Mutating an antibody Fv against a Methanothermobacter MPN domain protein

An arginine on a loop of the target, an MPN domain-containing protein from Methanothermobacter, marked the place where the starting antibody's light chain met the site. The heavy chain lay alongside it, over a patch of mixed hydrophobic and acidic residues. All structures, and every gain, loss or lack of change described here, were computed rather than measured.

Target sequence: MYPMGLVEKIFALAGFKPVRRVVVDSEVMDEVLEIARRSHPHEFAALLEGRQEGEVLHVTGLIFLPSETSDEGAVMDVLMLPPFTGAVGSVHSHPGPVNLPSAADLHFFSKNGLFHLIIAHPYTMETVAAYTRNGDPVDFEVVP

Starting design: VH: QITLKESGPTLVKPTQTLTLTCTVSGFSVTYKAVHWIRQPPGKALEWLGVIIRGGVAKYNAAFMSRLTITKDNSKNQVVLTMNNMDPVDTATYYCARSESNTGIFAYWGQGTLVTVSS VL: DIQMTQSPSSLSASVGDRVTITCKASQDIDDNLAWYQQKPGKAPKLLIYDASTRQTGVPDRFSGSGYGTDFTFTISSLQPEDIATYFCQQGDESPYTFGQGTKLEIK

Predicted complex (target, then binder):
């Protein structure tokens, strides 16, 4: 999150705060991992559905967008769409072992929500990484 | 019970590389972030960096040119490597756990004093 | 980097006294402020987080307050076991930074 001006700080005191915790439902994590495995070696992408309550961002679902799935195309299709209002972030898979964002990923993150997941092969919790809007690595919790 | 413990050499010569290992129990480094923080004698604590889920590390810019943090999920260990040690790097080195994105540390290792001298 | 400045750097007080330590951040950190106790040769112990929330198991004589840049830590009735160095820490942005500490001694 970027630093807030005076007016934004007044709204923060009224209940709008920067995100300090991200919590993802285990059902969401299970689903994205399974989709990534089934799509291999093609990349898959989706938007993350959720809500922010106070300082906690809670990711509760997925928003599927039309795309061609391929090792070259799925991430580009999502990244070329207009910003989707209502989404809190994004997820996409990498067919290789690297869970770092590309320049195109960073551009997309900057315009499309607060929280972004990259899932690298072999698509386990050990290869999931998360990033802020600015591309900074960020941690999260998984809950049942 | 959650514990963290630092291990490694206590004496390092200038220009050598320091390698410290943090062994944890009561949680998995696969899912929880582990930080490295040091305290020079009589001075304030200095945050060095963190390794989070996915094996991604973030470093204090003042140290990033010579600092590497890695982890071994199967051994539940986090490793600090710091190149080109200097006497000013003499400090007690701690590993610590934060919750989520906050830099607030409820769990600390006991610390290990590393002395850098000829 | 956010600088954290504590006052005073050392403090002498008697058992039963009210002790107050202040911490100032060089920029607005909302309530992302923690207070730690450190005894010689030991790791820091978290007492207060989010400026005013006591960590589990911390006696209620320890309290904190503040928002923005100015923060206060209070021990309402000093006990002999409270001899330690106390320091604040901002958790708002990396690199996370710590105050220089306040050494508390019994008269």
């Amino acid at each position: 999150m970027y630093p807030m001006g005076l007016v934004e700080k007044i709204f923060a005191l009224a209940g709008f705060k920067p995100v300090r915790r991200v919590v993802v439902d285990s059902e969401v994590m299970d689903e994205v991992l399974e989709i990534a495995r089934r799509s291999h070696p093609h990349e898959f992408a989706a938007l993350l559905e959720g809500r922010q309550e106070g300082e906690v961002l809670h990711v509760t679902g997925l928003i599927f967008l039309p795309s061609e799935t391929s090792d070259e195309g799925a991430v580009m299709d999502v990244l070329m769409l207009p910003p989707f209002t209502g989404a809190v972030g994004s997820v996409h898979s990498h067919p290789g072992p690297v869970n770092l964002p590309s320049a195109a990923d960073l551009h997309f993150f900057s315009k499309n929500g607060l929280f972004h997941l990259i899932i690298a092969h072999p698509y386990t919790m050990e290869t999931v990484a998360a990033y802020t809007r600015n591309g900074d690595p960020v941690d999260f919790e998984v809950v049942p | 019970q959650i514990t963290l413990k630092e291990s490694g050499p206590t004496l390092v010569k200038p220009t050598q590389t320091l390698t410290l290992t943090c062994t944890v129990s009561g949680f998995s480094v696969t899912y929880k972030a582990v930080h490295w923080i040091r305290q020079p004698p009589g001075k304030a604590l200095e945050w060095l960096g963190v390794i989070i889920r996915g094996g991604v590390a973030k470093y204090n810019a003042a140290f990033m040119s010579r600092l590497t943090i890695t982890k071994d999920n199967s051994k539940n260990q986090v490793v600090l490597t710091m190149n080109n040690m200097d006497p000013v790097d003499t400090a007690t080195y701690y590993c610590a756990r934060s919750e989520s994105n906050t830099g607030i540390f409820a769990y600390w290792g006991q610390g290990t004093l590393v002395t850098v001298s000829s | 980097d956010i600088q954290m400045t504590q006052s005073p750097s050392s403090l002498s007080a008697s058992v039963g006294d009210r002790v107050t330590i202040t911490c100032k951040a060089s920029q607005d950190i909302d309530d992302n402020l923690a207070w730690y106790q450190q005894k010689p040769g030991k790791a820091p112990k978290l007492l207060i987080y989010d400026a005013s929330t006591r960590q589990t198991g911390v006696p209620d004589r320890f309290s904190g307050s503040g928002y923005g840049t100015d923060f206060t830590f209070t021990i309402s009735s000093l006990q002999p076991e409270d001899i330690a160095t106390y320091f604040c820490q901002q958790g708002d942005e990396s690199p996370y930074t710590f105050g220089q500490g306040t050494k508390l001694e019994i008269k």

Numbering runs sequentially along each chain and follows no antibody scheme. Binder residues are labelled heavy or light, and all others belong to the target. Each round mutated the best design so far, the incumbent, and was compared with it.

Round 1 changed heavy valine 56 to isoleucine, heavy asparagine 101 to serine and light asparagine 32 to aspartate, and ranked far worse. In the starting design, heavy Val56 rested on Pro137, heavy Asn101 touched Val138 and hydrogen-bonded to the Asp139 backbone, and light Asn32 hydrogen-bonded to Arg20. The variant could not be placed reliably on the target, and the loss could not be assigned to any one mutation.

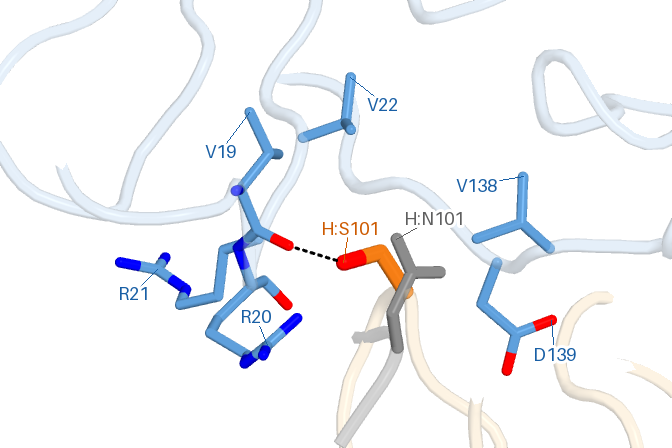
Heavy asparagine 101 to serine near Arg20, Val138 and Asp139, with the old side chain gray, the new one orange and target residues blue. Throughout, dashed lines are the polar contacts of just the one model drawn; the text follows the consensus of the predictions, so the two can differ.

Round 2, heavy glycine 54 to leucine, was expected to reduce affinity sharply. The backbone of this CDR-H2 glycine had hydrogen-bonded to Asn99 and to the backbone of Val128. Such a close approach probably left little room for a side chain, although the variant gave no dependable pose in which to check this.

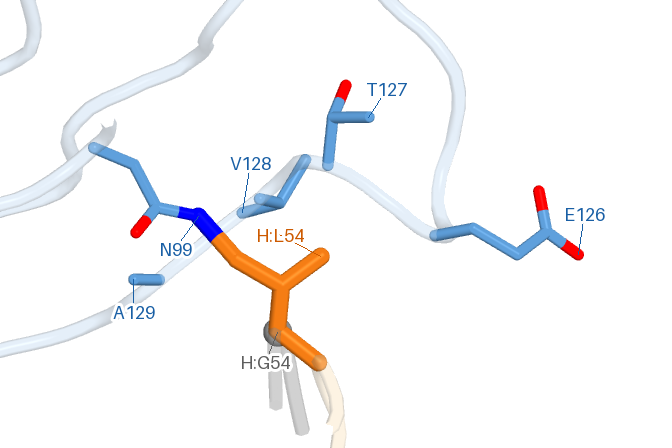
Heavy glycine 54 to leucine, beside Asn99 and Val128.

Round 3 took heavy glycine 54 to alanine and also ranked far worse. Even a methyl group beside Asn99 and Val128 left the binding mode uncertain. This suggested that the loop needed either the small size of glycine or its unusual backbone freedom to make those hydrogen bonds.

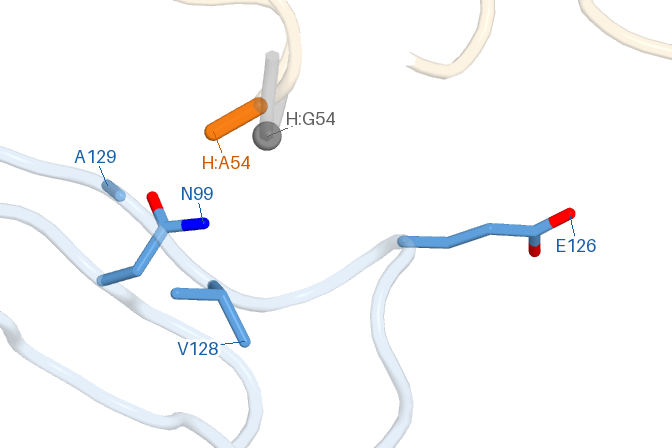
Heavy glycine 54 to alanine, with Asn99, Glu126, Val128 and Ala129.

In round 4, heavy serine 100 to glycine and heavy asparagine 101 to threonine were together expected to reduce affinity greatly. The original CDR-H3 residues had met Arg21, Val138 and the Asp139 backbone, and no reliable arrangement emerged for their replacements. Glycine may have loosened the loop, but the round did not separate the two mutations. The starting design remained the incumbent.

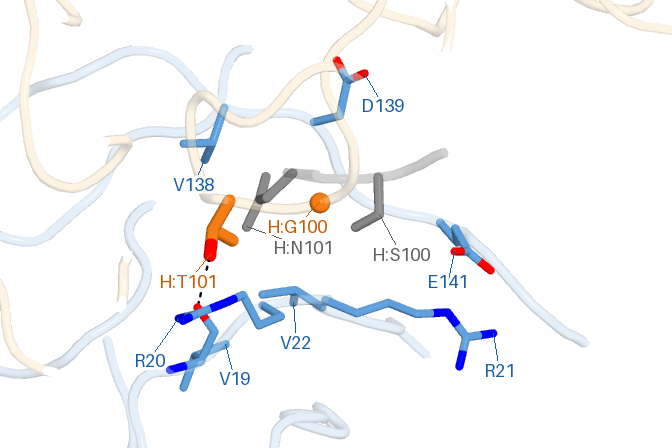
Heavy serine 100 to glycine and heavy asparagine 101 to threonine, near Arg21, Val138 and Asp139.

Round 5 changed heavy isoleucine 52 to phenylalanine, ranked far better and supplied a new incumbent. In CDR-H2, the isoleucine had lain against Pro137, Val138 and Asp139, whereas the phenylalanine lay against Pro137 and Val138. Since it reached no new partner, the benefit plausibly came from a better fit, as a flat aromatic ring suits the nonpolar surfaces of proline and valine.

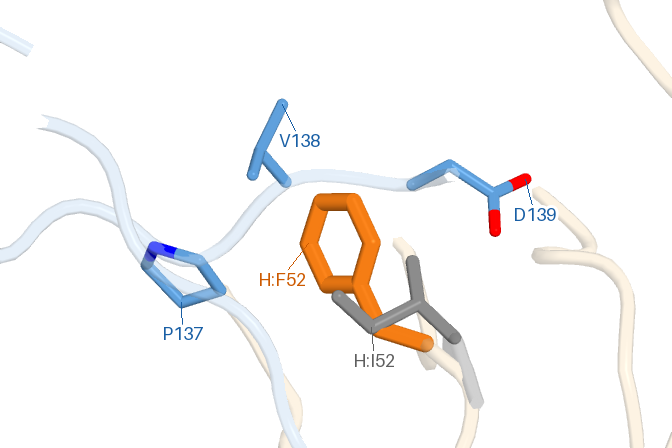
Heavy isoleucine 52 to phenylalanine, with Pro137, Val138 and Asp139.

Round 6 combined heavy glutamate 99 to glutamine, light glutamate 93 to tryptophan and light serine 94 to methionine. It ranked far worse and was discarded. Heavy Glu99 had only grazed Arg21 and Glu141, light Glu93 had brushed Pro3, and light Ser94 had no consistent partner. These marginal contacts did not explain why the variant lacked a credible pose.

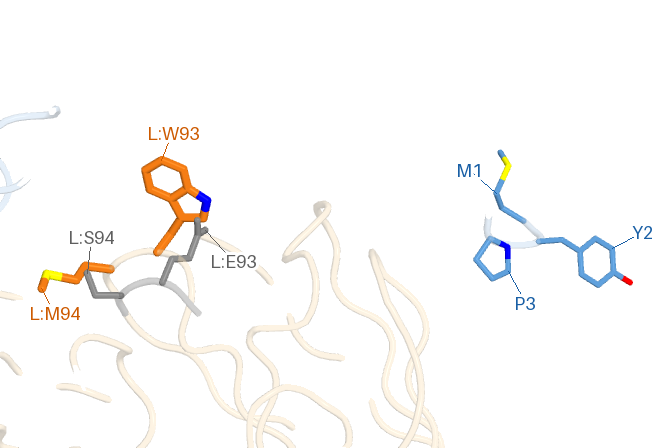
Light glutamate 93 to tryptophan and light serine 94 to methionine, near Met1, Tyr2 and Pro3.

Round 7 made the single mutation heavy asparagine 101 to threonine, which left the ranking about level and was not kept. Both residues touched Val138 and formed a backbone-to-backbone hydrogen bond with Arg20. Threonine gave up the contacts with Asp139 but bonded to the backbones of Val19 and Arg20, while heavy Ser100 and light Asp50 settled against Arg20. The exchange appeared to balance out. It also cast suspicion on the glycine in round 4, although the incumbent had since changed.

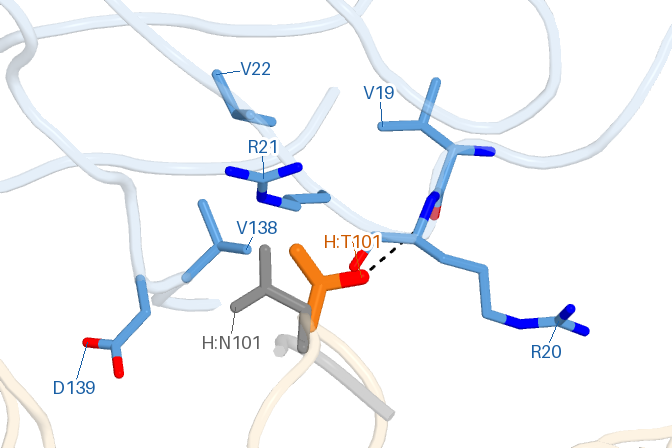
Heavy asparagine 101 to threonine, among Val19, Arg20, Val138 and Asp139.

Round 8, heavy lysine 32 to arginine with heavy arginine 53 to glutamine, was expected to enhance affinity, and both mutations were carried forward. In CDR-H1, heavy Arg32 preserved the lysine's salt bridge to Asp139 and added packing against Asp139 and Glu141. Heavy Gln53 still touched Phe140 and bonded to its backbone, and now also hydrogen-bonded to Asp139. Nearby, heavy Thr30, Tyr31 and Ala33 gained packing with Met125, Val142 and Asp139, respectively, while heavy Asn101 let go of Asp139. A broad guanidinium group and a neutral amide may have served this acidic patch better, but neither could be credited alone.

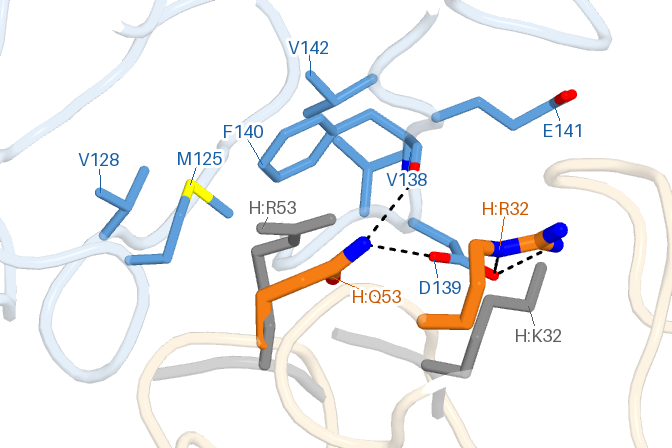
Heavy lysine 32 to arginine and heavy arginine 53 to glutamine, with Asp139, Phe140 and Glu141.

Round 9 introduced heavy threonine 30 to phenylalanine, heavy alanine 33 to tyrosine and heavy phenylalanine 52 to aspartate, and the design ranked far worse. Heavy Thr30 had touched Met125 and Glu126, heavy Ala33 had sat against Asp139, and heavy Phe52 had covered Pro137 through Asp139. No trustworthy pose was obtained. Crowding by the new rings and repulsion between the new aspartate and Asp139 were both plausible causes.

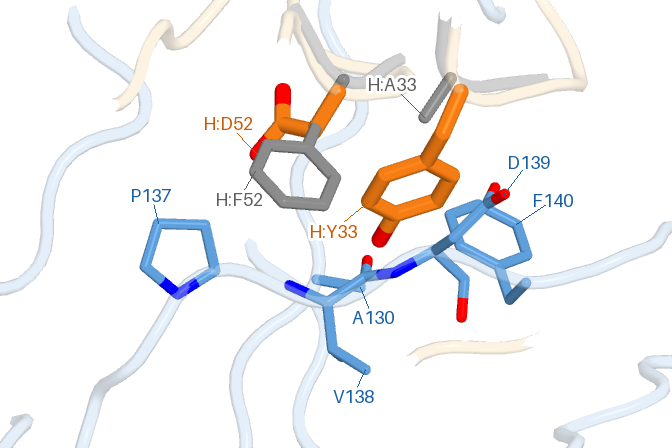
Heavy alanine 33 to tyrosine and heavy phenylalanine 52 to aspartate, overlaid on the earlier design's pose near Pro137, Val138 and Asp139.

Round 10 applied heavy asparagine 101 to threonine to the round 8 incumbent, with essentially no change in predicted affinity. Either residue lay against Arg20, Arg21 and Val138 and paired with the Arg20 backbone. Threonine added a further hydrogen bond to that backbone, but the incumbent stood.

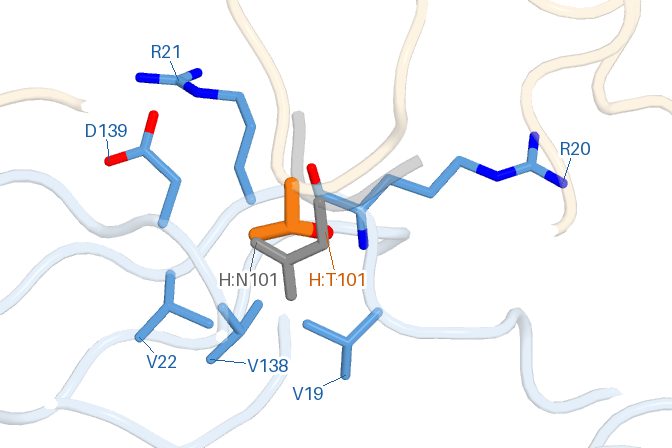
Heavy asparagine 101 to threonine, beside Arg20, Arg21 and Val138.

Round 11 joined heavy glycine 55 to alanine, heavy asparagine 101 to threonine and light asparagine 32 to phenylalanine. The result ranked better and became the incumbent. In CDR-L1, light Phe32 replaced a hydrogen bond to Arg20 with packing against Pro18 and Arg20, a reasonable setting for an aromatic ring. Heavy Thr101 made its round 10 contacts and also reached Val22, while heavy Thr102 lost touch with Arg20. Heavy position 55 had no stable contact before or after. Because the threonine alone had been neutral, the ring was a likely contributor, though an effect of the alanine on loop shape, or of the combination, remained possible.

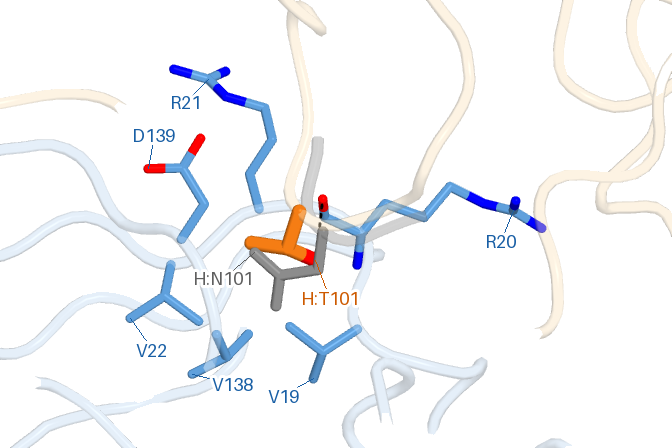
Heavy asparagine 101 to threonine, with Arg20, Arg21, Val22 and Val138.

Round 12, light aspartate 92 to glutamine, ranked about the same and was not adopted. Neither side chain at this CDR-L3 position engaged the target consistently, which probably explained why removing the charge mattered little.

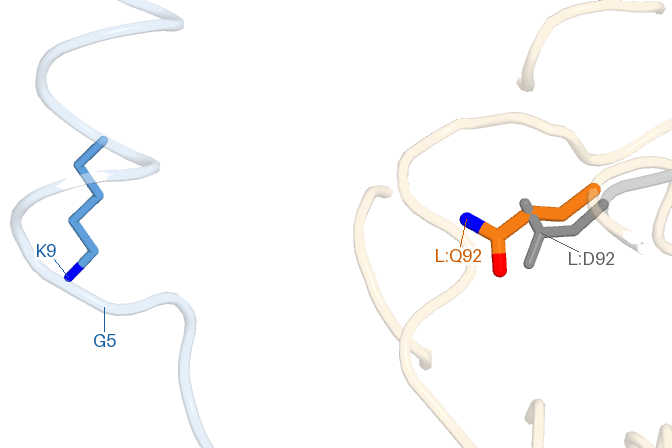
Light aspartate 92 to glutamine, shown with Gly5 and Lys9.

Round 13 changed heavy phenylalanine 52 to methionine, heavy glycine 54 to serine and light aspartate 50 to glycine, and was expected to reduce affinity severely. It removed the ring on Pro137, the glycine beside Asn99 and Val128, and a CDR-L2 salt bridge to Arg20, and the complex could not be modelled with confidence. Rounds 2 and 3 suggested that the serine alone might have sufficed, but its effect was not isolated.

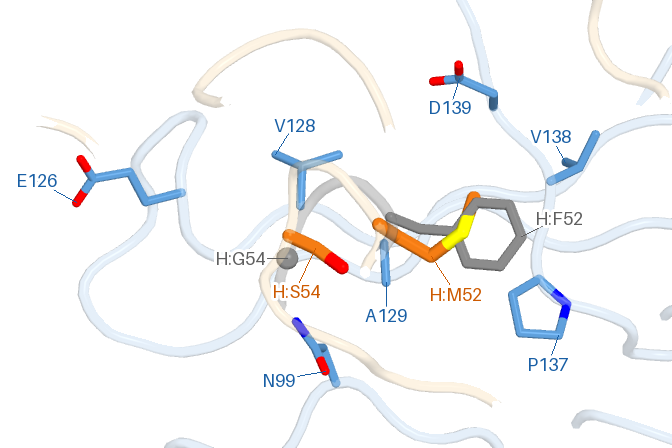
Heavy phenylalanine 52 to methionine and heavy glycine 54 to serine, near Asn99, Val128 and Pro137.

Round 14 paired heavy lysine 58 to phenylalanine with heavy serine 100 to phenylalanine, and ranked worse. Heavy Lys58 had only skimmed Asp136, whereas its replacement lay against the target's N-terminal stretch from Tyr2 to Leu6. Heavy position 100 stayed in faint contact with Arg20, Arg21 and Asp139. Heavy Thr101 gained packing with Asp139 but lost it with Arg20 and Val138. The new peripheral contacts may not have compensated for a disturbed CDR-H3.

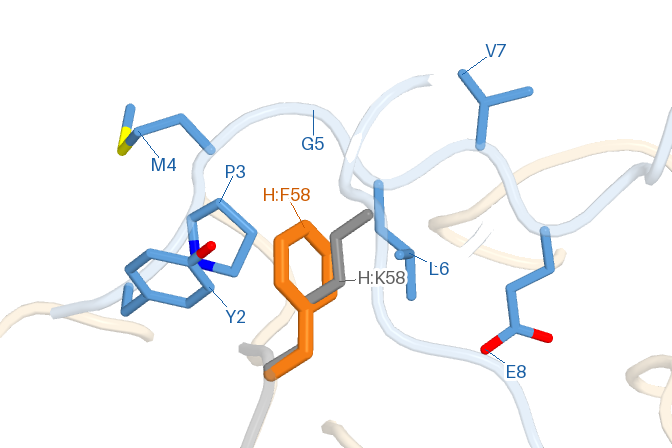
Heavy lysine 58 to phenylalanine, with the target stretch from Tyr2 to Glu8.

The round 11 design was the best overall, ranking far better than the start with a confidently predicted interface. It carried heavy Arg32, Phe52, Gln53, Ala55 and Thr101, together with light Phe32.

Final design: VH: QITLKESGPTLVKPTQTLTLTCTVSGFSVTYRAVHWIRQPPGKALEWLGVIFQGAVAKYNAAFMSRLTITKDNSKNQVVLTMNNMDPVDTATYYCARSESTTGIFAYWGQGTLVTVSS VL: DIQMTQSPSSLSASVGDRVTITCKASQDIDDFLAWYQQKPGKAPKLLIYDASTRQTGVPDRFSGSGYGTDFTFTISSLQPEDIATYFCQQGDESPYTFGQGTKLEIK

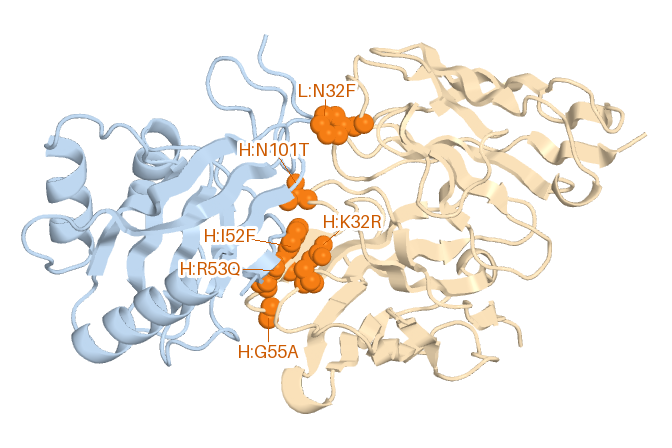
The final complex, with the target pale blue, the binder pale orange and side chains that differ from the start as orange spheres.

The predictions favored a binder that covered Pro137 through Glu141 with its heavy chain and held Arg20 with its light chain. The clearest preferences were for an aromatic ring at heavy 52, over Pro137 and Val138, and for glycine at heavy 54, against Asn99 and Val128. Around Asp139, arginine at heavy 32 and glutamine at heavy 53 were favored as a pair, next to a small alanine at heavy 33. Arg20 was met by aspartates at light 31 and 50 and by phenylalanine at light 32, although none was tested alone. Heavy 101 accepted either asparagine or threonine. The predictions argued most directly against adding a side chain at heavy 54. Combined mutations also cautioned against an acid at heavy 52, bulk at heavy 30 and 33, loss of the light 50 salt bridge, and large hydrophobic residues at positions that scarcely reached the target.